Client: The target is a bacterial iron-binding zinc finger CDGSH type domain-containing protein.

Target sequence: MDEVRIAQRGPYAVDVCAGQDYFWCRCGRSARQPFCDGSHQGTGLRPLKLHAERSETLFFCGCKHSHTPPLCDGTHNDL

Starting minibinder: SVIRLIRELMKALRLDASPKDLRRILRRILKSKKLSKKQKMIIRDHTLFLIFLQEQMKKHGKKLKKRYKRIYRADKKNFINILKEIIKEVEN

Predicted complex (target, then binder):
Amino acid sequence: MDEVRIAQRGPYAVDVCAGQDYFWCRCGRSARQPFCDGSHQGTGLRPLKLHAERSETLFFCGCKHSHTPPLCDGTHNDL
Amino acid sequence: SVIRLIRELMKALRLDASPKDLRRILRRILKSKKLSKKQKMIIRDHTLFLIFLQEQMKKHGKKLKKRYKRIYRADKKNFINILKEIIKEVEN
Repeated sequence: MDEVRIAQRGPYAVDVCAGQDYFWCRCGRSARQPFCDGSHQGTGLRPLKLHAERSETLFFCGCKHSHTPPLCDGTHNDL
Repeated sequence: SVIRLIRELMKALRLDASPKDLRRILRRILKSKKLSKKQKMIIRDHTLFLIFLQEQMKKHGKKLKKRYKRIYRADKKNFINILKEIIKEVEN
């Protein structure tokens, strides 16, 4: 299993739509941060699905070290 | 100039400015043609996150409020340092 890569040291603010599924990039290699583009293949790391129950702004983890994935918890400040 | 607006944002952050004031300054920064898209999104996403943390501190009781306050203080400090680096990038 490959190491997680920091995509950025800060959250990605995304306006999610109710009823939509979002696939968070866990490995940090996606060119379409914060979401999966298939770059995880061969790493042993899989994207994490988030189902949006309502339309809102969510703060996705960019450092990929959050203790509440896929959402930011401030961990990027400690790296 | 955009540097003046970024310094205005840093001053507002140090004074724990309201979400209304932070959004007003952010809108002016995002209109600038002197910043890259990446720089604008970094500024936007951090500013919105700090606003979110301010709202969480108002919404929750003592234990959660303390946790959000710790995250807010750390993120504000790091964001001010990020803004200083963006100023250097613009000046060069």

Consultant: Every structure and binding outcome here comes from computation rather than experiment.

Client: Is it correct to say that the binder's H46N variant outperforms the starting design?

Consultant: No, it is predicted to underperform. H46, on the binder's third helix, only brushes target R9, G10, P11 and H76. With asparagine, no reliable binding arrangement emerges, so histidine may matter more than those light contacts suggest. H46 stays.

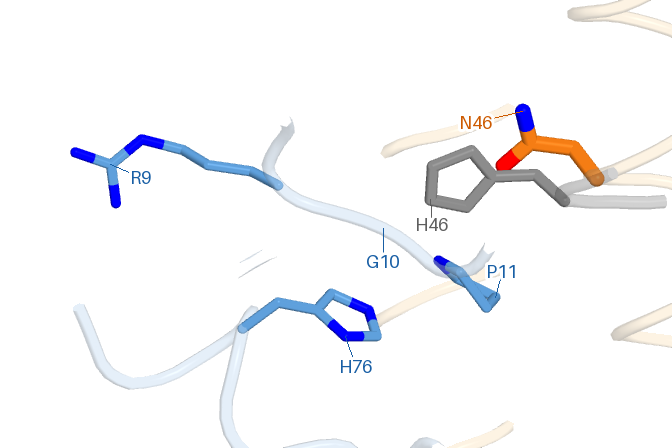
H46N beside target R9, G10, P11 and H76, with the old side chain gray, the new one orange and target residues blue. Here and below, any dashes link polar atoms that lie close in one sampled model; the text counts only contacts that most of the models share.

Client: In what direction, if any, would M41Q move binding?

Consultant: Upward, by prediction. M41 makes no lasting contact, whereas Q41 hydrogen-bonds to target Q8 and rests against Y12. Glutamine probably helps by offering an amide at a similar reach. This candidate becomes the current lead.

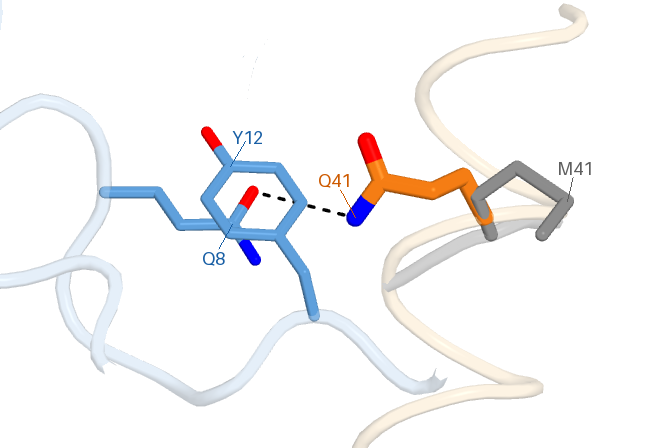
M41Q with target Q8 and Y12.

Client: Should a candidate with A74G and I82V bind worse than the current lead?

Consultant: Yes, it is expected to bind worse. On the fourth helix, A74 sits against target N77, which glycine hardly reaches. Valine loses I82's glancing contact with target R9, and binder D75 stops packing against N77. Trimming may loosen this patch, though neither substitution can be blamed alone. Both are dropped.

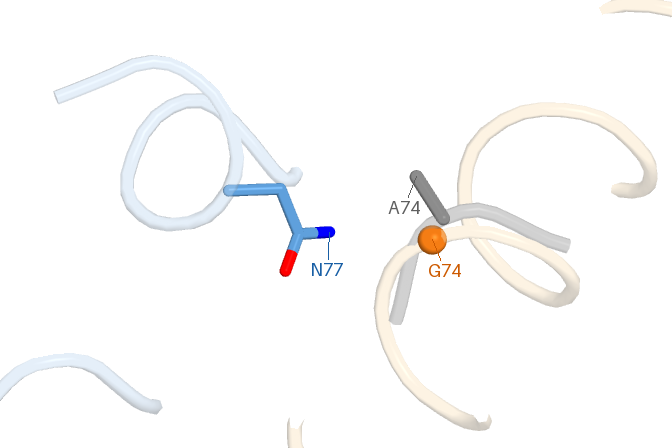
A74G with target N77.

Client: How is the thermodynamic favourability of binding affected by Q41L with R44I?

Consultant: Predicted favourability falls sharply. In the current lead, Q41 engages target Q8 and Y12, and R44 hydrogen-bonds to the backbone of target A13. The candidate has no dependable placement. Hydrocarbon side chains cannot make hydrogen bonds, a plausible reason for the loss, and neither is kept.

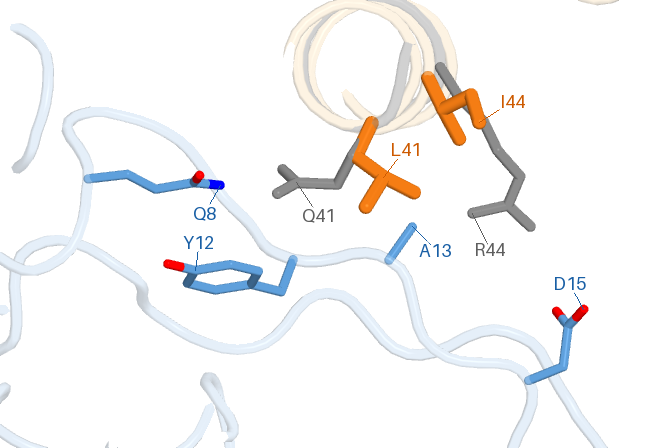
Q41L and R44I laid onto the earlier design's pose, with target Q8, Y12, A13 and D15.

Client: Would F52H with N78G outcompete the current lead?

Consultant: Yes, the predictions suggest it would. H52 keeps a ring against target F59, as F52 does. G78 gives up N78's hydrogen bond and packing with target N77, leaving a faint touch. These contacts don't explain the gain or show which substitution earns it. Both carry forward.

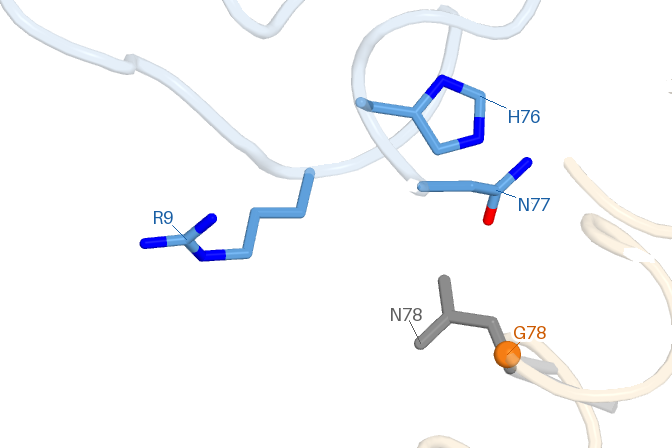
N78G with target R9, H76 and N77.

Client: Is it correct that L48Y outperforms the current lead?

Consultant: No, its modelled binding is weaker. Leucine and tyrosine both lie against target F59. The partner is unchanged, so perhaps the bulkier ring or its hydroxyl fits that nonpolar surface less well. L48 remains.

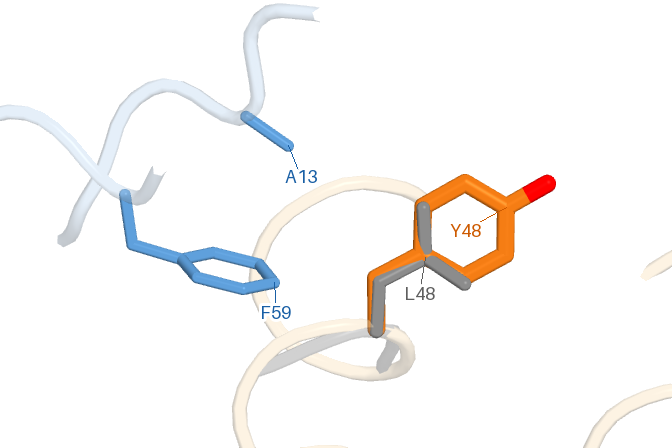
L48Y with target A13 and F59.

Client: Which way, if any, would R44L move binding?

Consultant: Steeply downward, in the predictions. R44 only grazes target A13 and D15 in the current lead, yet leucine leaves the binder without a convincing placement. Arginine's positive charge may complement D15 even without close contact. R44 is retained.

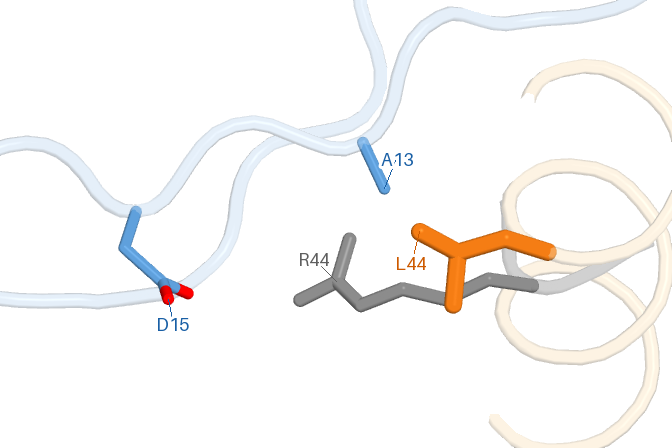
R44L with target A13 and D15.

Client: We are deciding what to keep, so should R44V with I82K bind worse than the current lead?

Consultant: Yes, it is predicted to bind far worse. R44 lies at the edge of target A13 and D15, and I82 skims target R9, while the candidate cannot be placed reliably. That fits a need for arginine at 44, although lysine near R9 could also hurt. Neither substitution is kept.

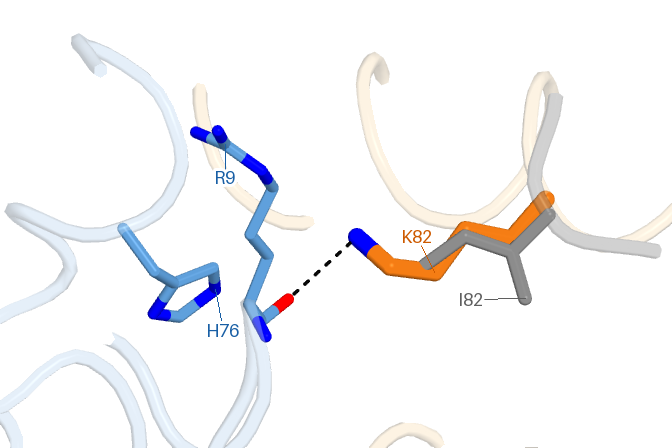
I82K with target R9 and H76.

Client: What does L48N do to the favourability of binding?

Consultant: Computed favourability drops a long way. Asparagine still meets target F59, as leucine does, but a polar amide is probably a poor cover for an aromatic ring. The current lead stands.

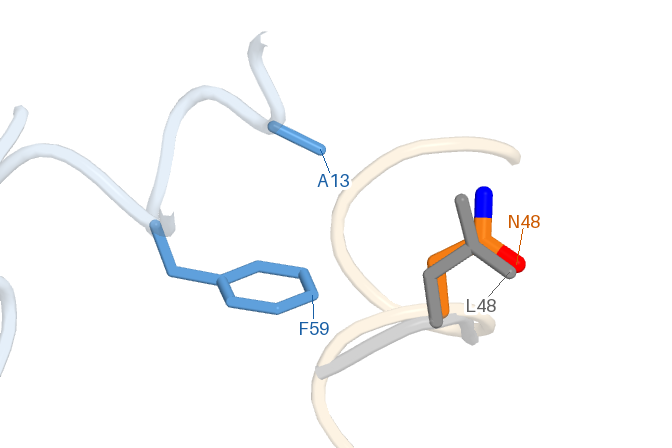
L48N with target A13 and F59.

Client: Would Q41M with L48F outcompete the current lead?

Consultant: No, it is expected to lose by a wide margin. Returning to methionine removes Q41's packing against target Y12, while F48 keeps leucine's contact with target F59. Undoing the earlier gain probably costs something, and the larger ring may too, but their shares are unresolved. Both are discarded.

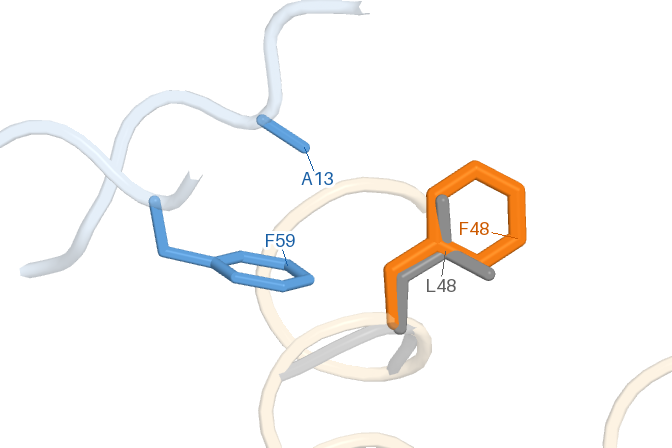
L48F with target A13 and F59.

Client: Is it fair to say that D75E outperforms the current lead?

Consultant: Yes, it is predicted to do so. Both acids hydrogen-bond to target H76 and N77, and E75 actually loses the packing against N77. Its extra methylene may allow better hydrogen-bond geometry. E75 joins the current lead.

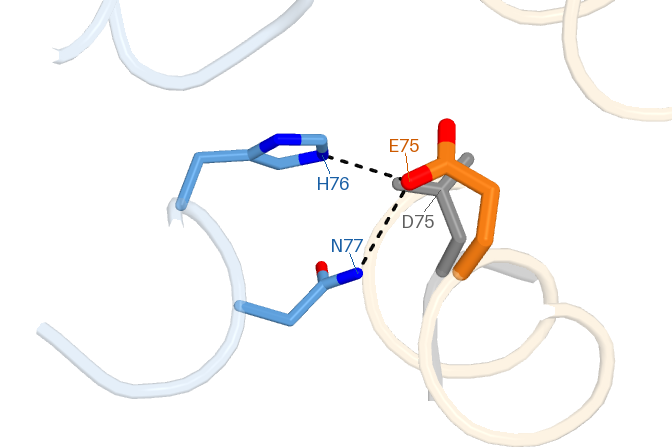
D75E with target H76 and N77.

Client: In what direction, if any, would L13I with L53N move binding?

Consultant: Upward, as modelled. Neither position 13, on the first helix, nor 53, on the third, holds a steady target contact before or after. However, binder F49 gains packing against target G74 and H76. The pair may act indirectly by shifting how the helices sit, and both carry forward.

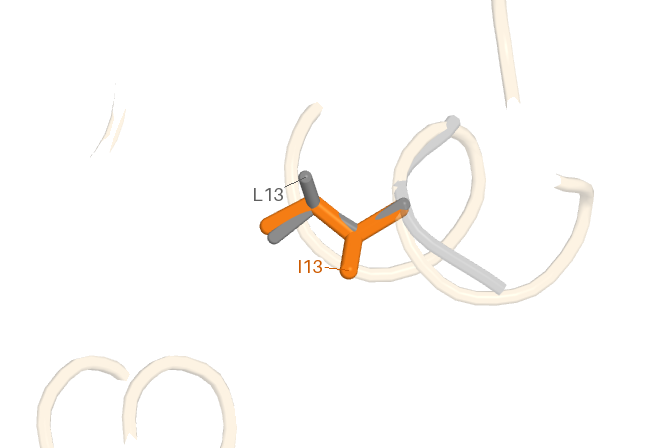
L13I, with no target residue close enough to be drawn.

Client: Should F49L bind worse than the current lead?

Consultant: Yes, weaker binding is predicted. F49 nestles among target P11, F59, C72, G74 and H76, while leucine reaches only P11 and F59. Binder H46 gains packing against P11, but Q41 loses its hydrogen bond to target Q8, and A74 its packing against target N77. The larger ring seems to fill this site better, so F49 stays.

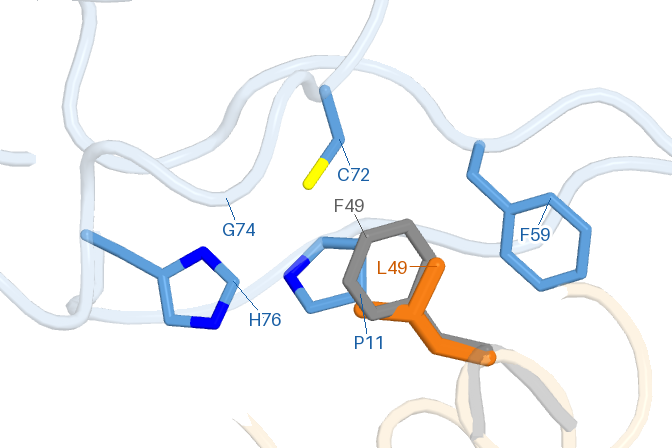
F49L with target P11, F59, C72, G74 and H76.

Client: How is the favourability of binding affected by L15Q with K88R?

Consultant: It is essentially unaffected in the predictions. Position 15 on the first helix and 88 on the fourth make no persistent target contact with either set of side chains. The current lead is unchanged.

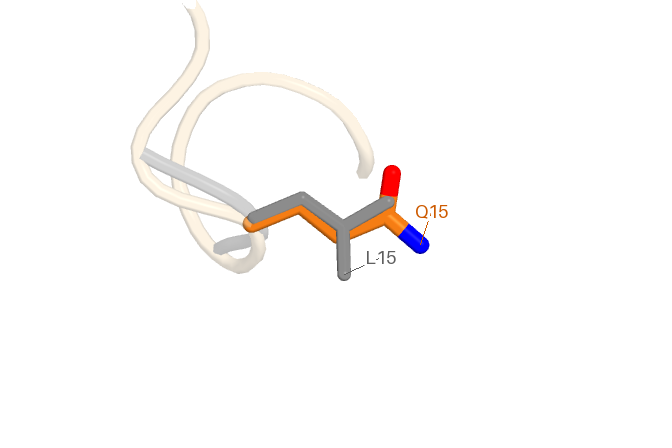
L15Q, with no target residue near enough to show.

Client: Would K20R outcompete the current lead?

Consultant: Plausibly not; their computed binding is evenly matched. The substitution preserves a positive charge on the second helix, where neither side chain steadily engages the target. K20 remains.

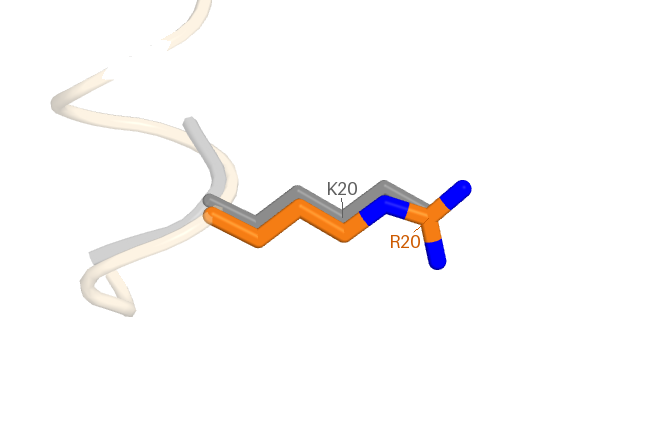
K20R, with no target residue within drawing range.

Client: Is it correct that H46R outperforms the current lead?

Consultant: No, predicted performance is on par. Where histidine makes only light contact, arginine hydrogen-bonds to target N77 and the R9 backbone, and lies against G10. Target Q8 gains packing from binder I42 and a hydrogen bond from D45, but loses its bonds to K38 and Q41. D45 also stops packing against target A13. Gains and losses appear to cancel, and H46 stays.

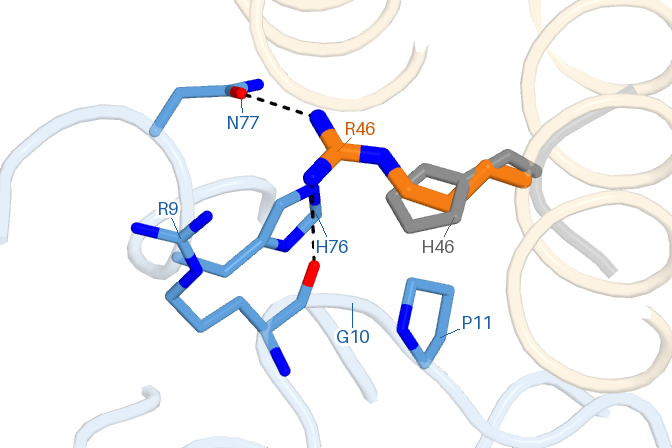
H46R with target R9, G10, P11, H76 and N77.

Client: Which design comes out best overall?

Consultant: The one carrying L13I, M41Q, F52H, L53N, D75E and N78G. It is predicted to bind far better than the starting design, with a confidently modelled interface.

Final sequence: SVIRLIRELMKAIRLDASPKDLRRILRRILKSKKLSKKQKQIIRDHTLFLIHNQEQMKKHGKKLKKRYKRIYRAEKKGFINILKEIIKEVEN

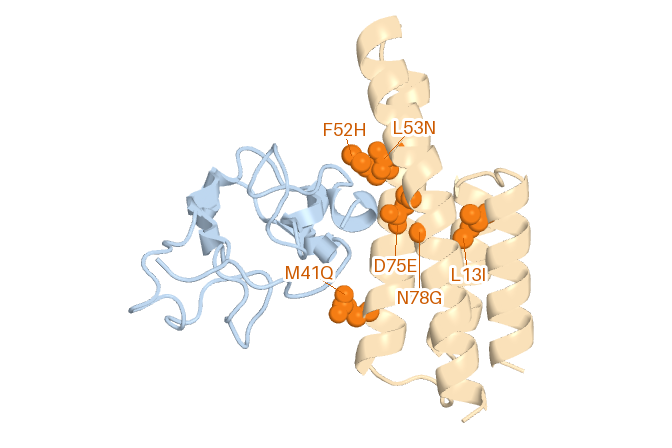
The whole final complex, with the target pale blue, the binder pale orange and side chains that differ from the start as orange spheres.

Client: What does this target want from a binder?

Consultant: The predictions favour a third helix that covers target F59 and its neighbours, using leucine at 48, phenylalanine at 49 and a ring at 52, where histidine serves. Polar contacts flank that patch. Binder K38 and Q41 hydrogen-bond to target Q8, Q41 and D45 lie against target Y12, and D45 bonds to the target's A13 backbone. On the fourth helix, the preference is for alanine at 74 against target N77, and glutamate at 75 bonding to target H76 and N77.

They also favour arginine at binder position 44 and histidine or arginine at 46, even though R44 and H46 make only light contact. They disfavour aliphatic replacements at 44, asparagine at 46, polar or bulkier aromatic residues at 48, shrinking F49 to leucine, and hydrophobic replacements for Q41. Each substitution is best judged across the whole interface, since a new hydrogen bond can displace others, and residues that never steadily touch the target may alter how the central ones pack.